# Fitting a nanobody to the strand edge and helix of a STAS domain

The surface this nanobody covers is an exposed β-strand edge, the loop after it and a neighboring helix on a STAS domain-containing protein from Streptomyces. All structures and binding outcomes here come from computation, not measurement.

Target sequence: MWVIRLWGDFDAHSIHVVERVSYEVLRSSVAPVVFDLRQVTFVNTALLNHLIALRLHRRVGLVGADRLMRLMIEVSGAALPVFVDLAAARSALSADEAPEA

Starting nanobody: QVQLVESGGGSVQAGGSLRLSCAASGSISSYYRMAWFRQAPGKGREGVAVISGDGSYFDAVKGRFTISQDNAKNTLYLQMNSLKPEDTAMYYCAAVRYYSGENHKILVINDDYWGQGTQVTVSS

Modelled complex:
Amino acid sequence: MWVIRLWGDFDAHSIHVVERVSYEVLRSSVAPVVFDLRQVTFVNTALLNHLIALRLHRRVGLVGADRLMRLMIEVSGAALPVFVDLAAARSALSADEAPEA
Amino acid sequence: QVQLVESGGGSVQAGGSLRLSCAASGSISSYYRMAWFRQAPGKGREGVAVISGDGSYFDAVKGRFTISQDNAKNTLYLQMNSLKPEDTAMYYCAAVRYYSGENHKILVINDDYWGQGTQVTVSS
């Protein structure tokens, strides 16, 4: 399992860094990816839209999604799982790595 | 595969110093940076420092801890000075990808690139 841990602010101007990082992980592995948002101070729909797009290619989960992020997930109808911690995410996402979906 | 083994943990009085070491074996891609993390009792694992240029430090340890690396020995060090009871934690060595900008940081971590940890206990 890969963990992408984010600190600070992520908006439409800075999301391209997250997109580049995600693409590098996808190129190197088929393993599931968890975004750890516990240290994020600002996020908007730019991150959500990226995560929705990423799920087309990998199993993706979240740790530390705040109330706003959970509300945005609910309103969007995205099937982005939110886990209580990394151990729970690892258990749920890493049952077996498939070569391709 | 990469194996990371921490050492140098122990008990020390507040104001004291410790030096942690992490020996890396196996092949590590040049895209990975060596880093220190810690986990205090009842808390999540947090970043301490990442080798990036002149060293990147998380706010809690700035000015007190120094990260360094001996590339010839494939060894990472953490010099911890002016230790406080709140520095009590299990300290982990990791191989990560690290990105930083003006108001954000990103760490990319694989589950297989962690050490077993070394305990640091600081008594008052």

Numbering is sequential along each chain, with no antibody scheme. The binder's CDR3 runs alongside the strand, where N103, K105, L107, I109 and D111 form backbone hydrogen bonds with target D9, W7, R5, V3 and M1, respectively. Binder I106 reaches into the hydrophobic groove between strand and helix, while R97 and Y99 meet the helix at target E24.

Each variant is built on the parent, meaning the best design so far, and its swaps carry forward only if it improves on that parent.

## The helix face and the ends of the strand

After Y99L, the binder is predicted to hold the target about as tightly as the parent does. Tyrosine rests against target V21 and hydrogen-bonds to E24. Leucine keeps only the V21 contact, which binder V108 now shares. The hydrogen bond seems dispensable here, or else the added packing offsets its loss.

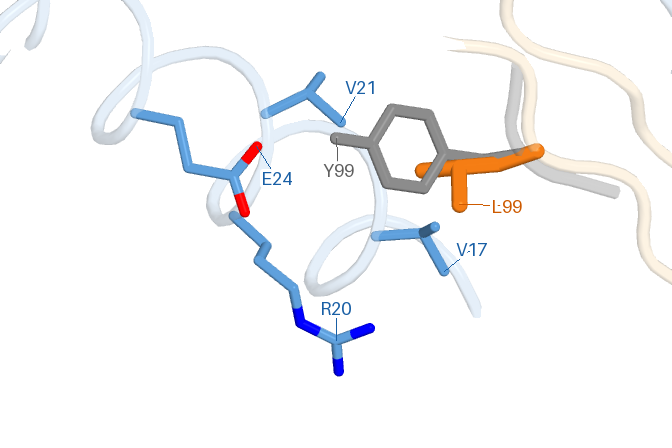
Y99L, with the old side chain in gray, the new one in orange and target V17, R20, V21 and E24 in blue. The close-ups each come from a single predicted structure, whose polar contacts are dashed; the description keeps to bonds found in a majority of the models.

R97I+Y99F+D111L likely leaves predicted complex formation unaffected. I97 trades a salt bridge with target E24 for simple contact, and F99 loses its E24 hydrogen bond but lies against V17 and V21. L111 keeps the backbone bond to target M1 and touches V3 and R90, while binder D112 takes over the R90 salt bridge. That substitute may hide the cost of losing D111.

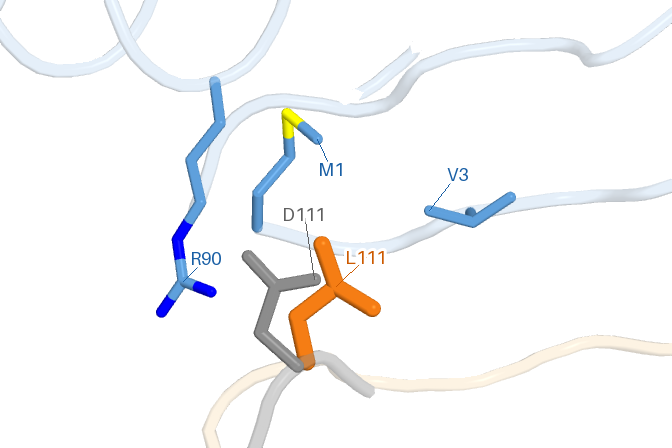
D111L beside target M1, V3 and R90.

The H104Y+V108A+N110S variant is predicted to bind better and becomes the parent. Where histidine meets only target F10, Y104 also reaches S14 and V17, spanning loop and helix. The smaller A108 keeps target W2 but loses I4, S110 stays against W2, and binder Y32 gains contact with W2. Tyrosine's longer reach is a plausible explanation, but the swaps arrive together, so none can take the credit alone.

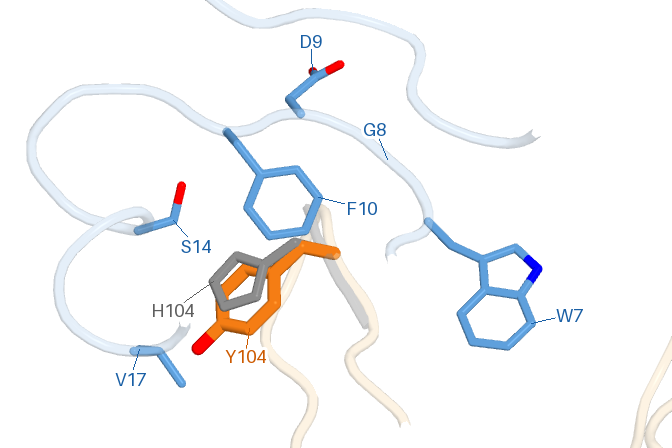
H104Y with target W7, G8, D9, F10, S14 and V17.

R97F in the binder strengthens predicted binding and is carried forward. The salt bridge to target E24 gives way to a ring lying against W2, E24 and V25. Nearby, binder Y99 gains target R20, and binder I106 and A108 gain I4, though I106 leaves F10. An aromatic ring probably suits this largely nonpolar junction of strand and helix better than a flexible, charged side chain does.

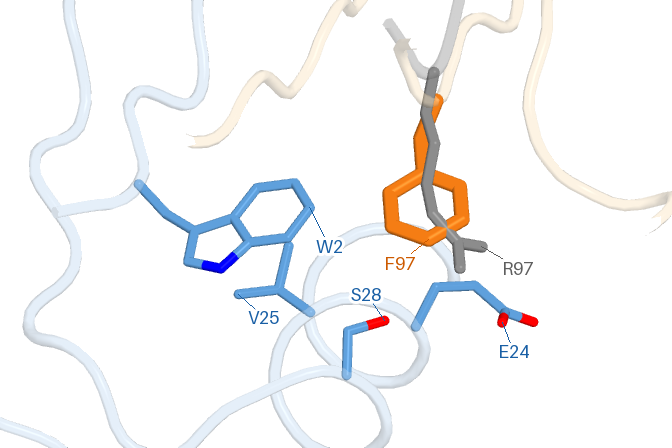
R97F among target W2, E24, V25 and S28.

## The strand edge and the rim

After F58M+L107I+D111G, the binder is expected to hold on more loosely than the parent. In CDR2, F58 leans on target W7, whereas methionine finds no lasting partner. I107 preserves leucine's contacts with target R5 and W7. G111 only grazes target M1, losing both the hydrogen bonding there and the R90 salt bridge. The loss at 58, at 111 or at both could explain the drop.

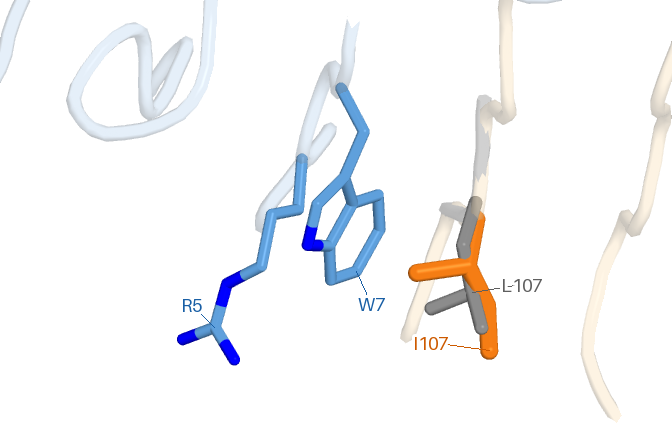
L107I next to target R5 and W7.

N103K likely makes no difference to modelled complex formation. Asparagine and lysine form the same backbone bond with target D9. Although D9 is acidic, the new positive charge yields no salt bridge, so the parent keeps N103.

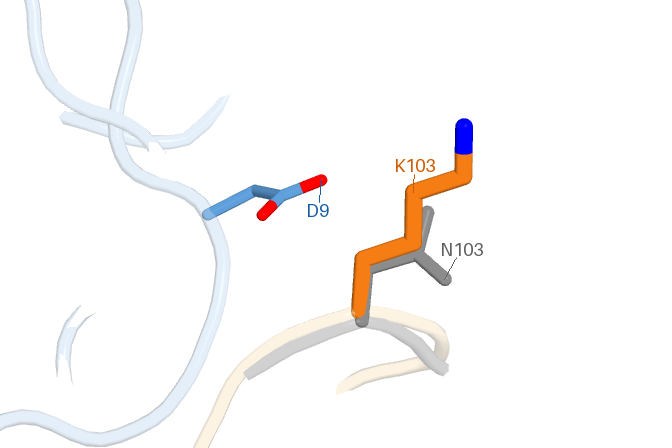
N103K next to target D9.

The L107I variant is predicted to bind about as well as the parent. Both isomers bond to the backbone of target R5 and lie against W7, while binder I106 shifts from target I4 to F10. Since this swap is harmless alone, the earlier drop more likely traces to F58M or D111G.

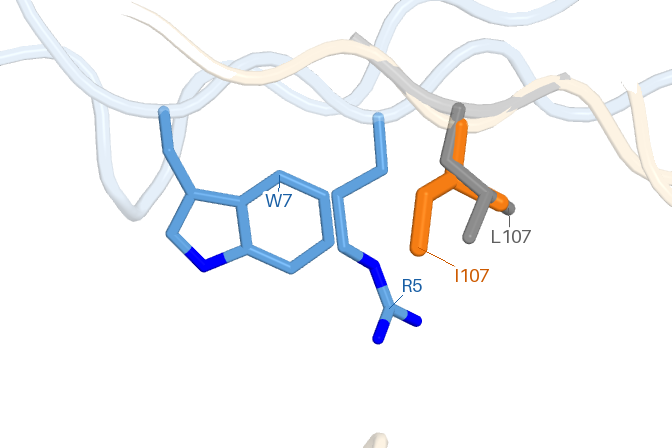
L107I with target R5 and W7.

Y31H, in the binder's CDR1, leaves computed binding as is. Tyrosine sits against target E24, and the smaller histidine hardly reaches it. This contact on the rim apparently contributes little.

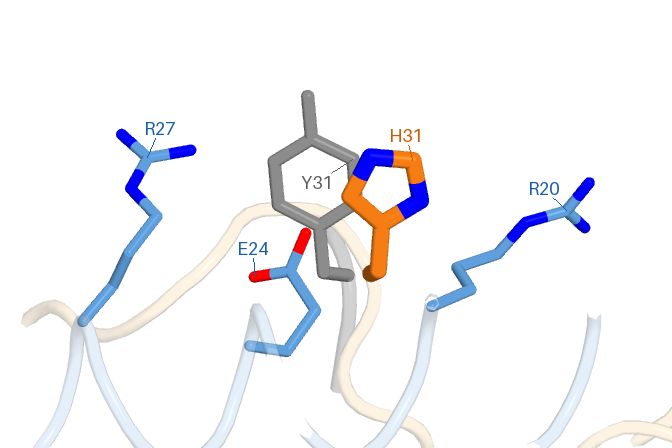
Y31H near target R20, E24 and R27.

## The groove and its borders

After F97I+I106M+D111F, the binder is predicted to grip far more loosely than the parent. I97 keeps target W2 and E24 but exchanges V25 for V21, and M106 touches the same groove residues as isoleucine. F111 lies against target M1, V3 and R90, with neither the backbone bond nor the salt bridge. Binder A108 also loses target I4, and binder Y113 loses W2. An unfastened strand end and the missing ring at 97 are reasonable suspects, though methionine cannot be cleared.

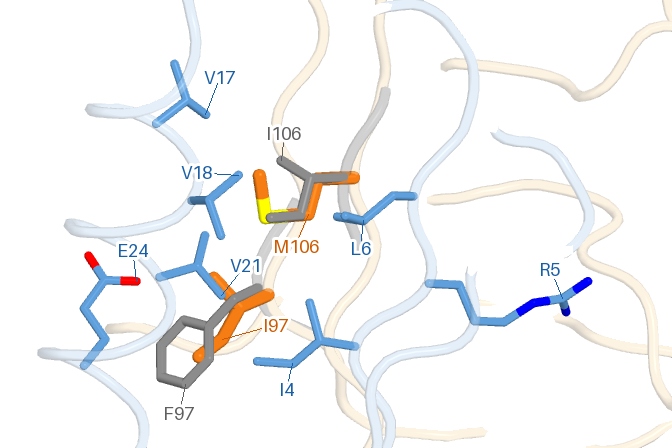
I106M and F97I with target I4, L6, V17, V18, V21 and E24.

F58Y+I109V+S110A likely leaves complex formation unchanged in the model. Each new residue does its predecessor's job: Y58 covers target W7, V109 bonds to the backbone of V3, and A110 touches W2. Binder I106 loses target V17 and binder Y113 loses W2, with no evident net cost.

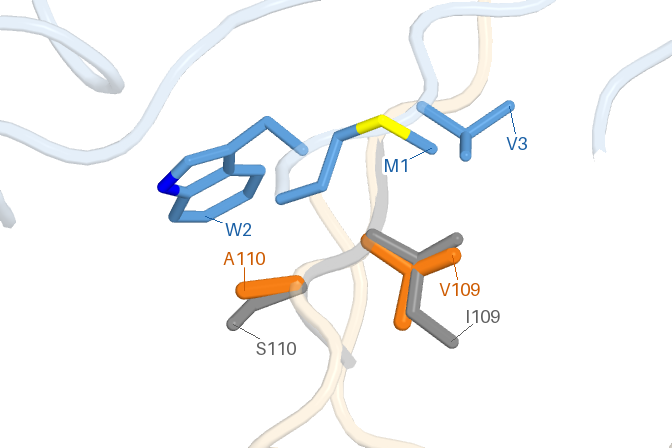
I109V and S110A along target M1, W2 and V3.

The I106V variant is expected to bind about as well as the parent. Valine keeps target L6, V17 and V21, gives up I4 and V18, and picks up F10. The groove seems to accept a slightly shorter branched side chain, but there is no gain, so I106 stays.

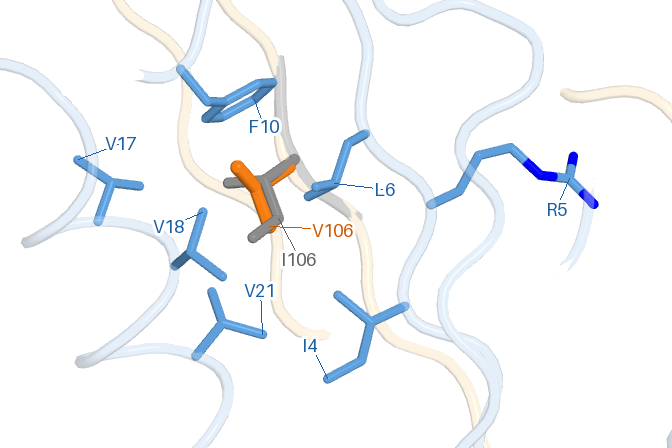
I106V among target I4, L6, F10, V17, V18 and V21.

N103H leaves predicted binding where it is. Histidine retains the backbone bond to target D9 and adds nothing else, just as lysine does. That fits a contact made by the main chain alone.

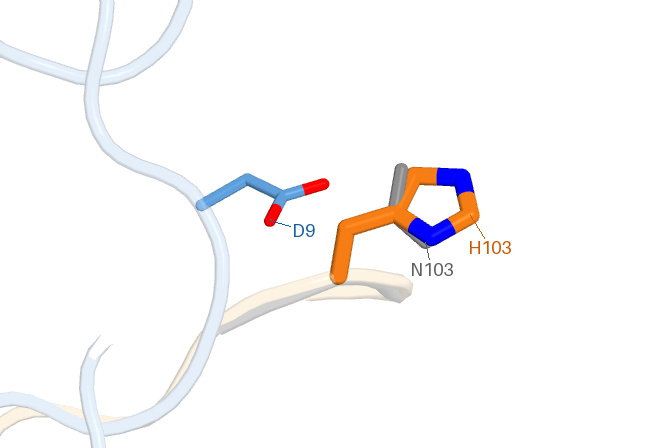
N103H beside target D9.

## CDR3 from its base to the paired strand

After V96G, the binder is predicted to hold the target more tightly, and this variant becomes the parent. Neither valine nor glycine, at the base of CDR3, makes a persistent target contact. Elsewhere, the binder's framework residue F37 gains target R5, and binder D111 settles against R90 while losing a hydrogen bond to M1, though their backbone pairing remains. Glycine may let the loop seat differently, but the contacts do not establish a cause.

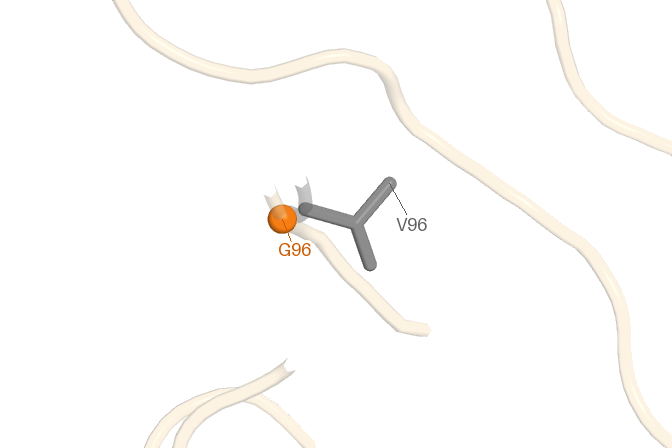
V96G, with no target residue close enough to be drawn.

N103Y likely has no effect on predicted complex formation. Even a large aromatic residue reproduces only asparagine's backbone bond to target D9, suggesting that the side chain has nothing useful to reach.

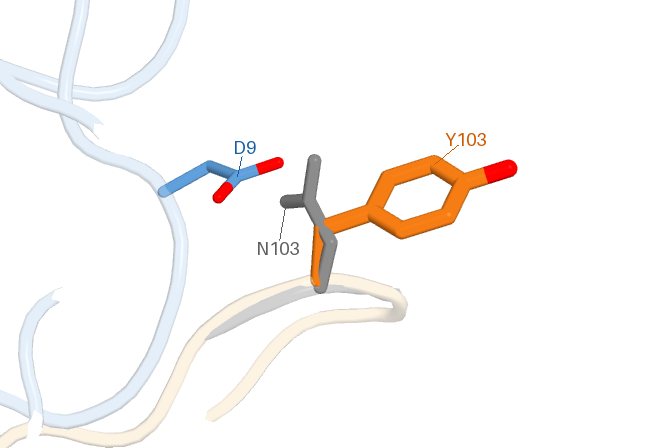
N103Y beside target D9.

The I106W variant is predicted to bind far worse. Tryptophan still touches target L6, V17 and V21 but loses I4 and V18. The disruption extends along the helix: binder F97 loses target V25, and binder Y99 loses both V21 and its hydrogen bond to E24. Given that valine is tolerated, the indole is probably too bulky for the groove and pushes its neighbors away.

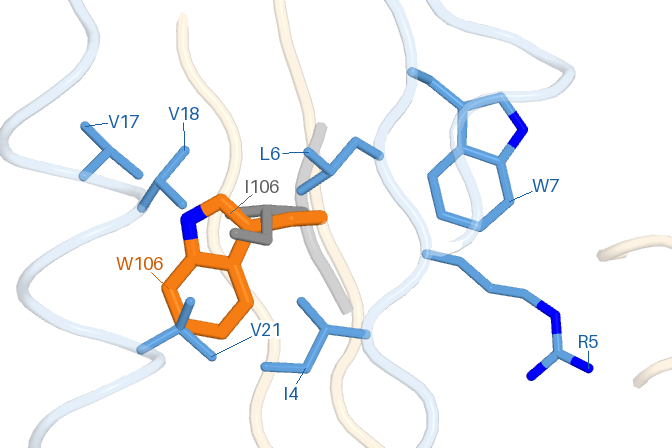
I106W among target I4, L6, W7, V17, V18 and V21.

Y32H+K105M+S110L greatly weakens predicted binding. Y32 only brushes target W2 and S28, and histidine has no stable contact. M105 keeps lysine's backbone bond and packing with target W7, while L110 adds M1 to serine's W2 contact. Binder D111 stops nestling against target R90, and binder Y113 loses W2. Leucine may crowd the strand end, but these modest changes do not explain so large a drop or single out a swap.

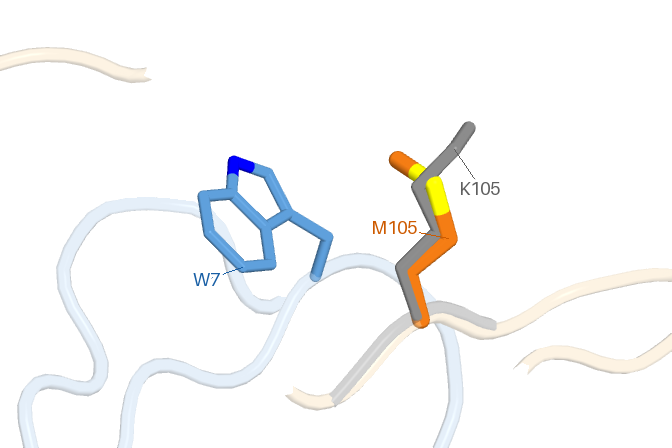
K105M next to target W7.

## The interface as a whole

The best design is V96G+R97F+H104Y+V108A+N110S. It is predicted to bind far better than the starting nanobody, and its interface is modelled with confidence.

Final nanobody: QVQLVESGGGSVQAGGSLRLSCAASGSISSYYRMAWFRQAPGKGREGVAVISGDGSYFDAVKGRFTISQDNAKNTLYLQMNSLKPEDTAMYYCAAGFYYSGENYKILAISDDYWGQGTQVTVSS

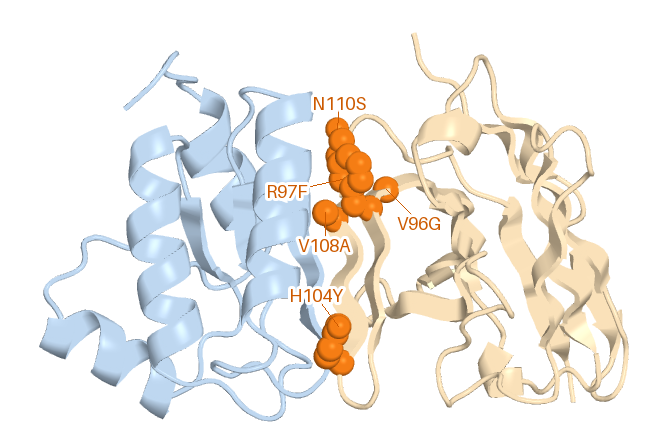
The final complex, with the target in pale blue, the binder in pale orange and side chains that differ from the start as orange spheres.

The predictions favor a CDR3 whose backbone pairs with the target from D9 to M1. Some side chains along that stretch can vary: binder 103 accepts every residue tried, and 107 and 109 accept similar aliphatics. Aspartate is a sound choice at 111, since both variants that lose the M1 backbone bond and the R90 salt bridge fare worse, albeit alongside other swaps.

Around that pairing, they favor phenylalanine at binder 97 against target W2 and the helix, isoleucine or valine at 106 in the groove, and glycine at 96. Y104, A108 and S110 are supported as a set, and an aromatic at 58 maintains contact with target W7. The clearest thing to avoid is a side chain as bulky as tryptophan at 106. The predictions also argue against loosening the strand end at 111 and against combining Y32H, K105M and S110L.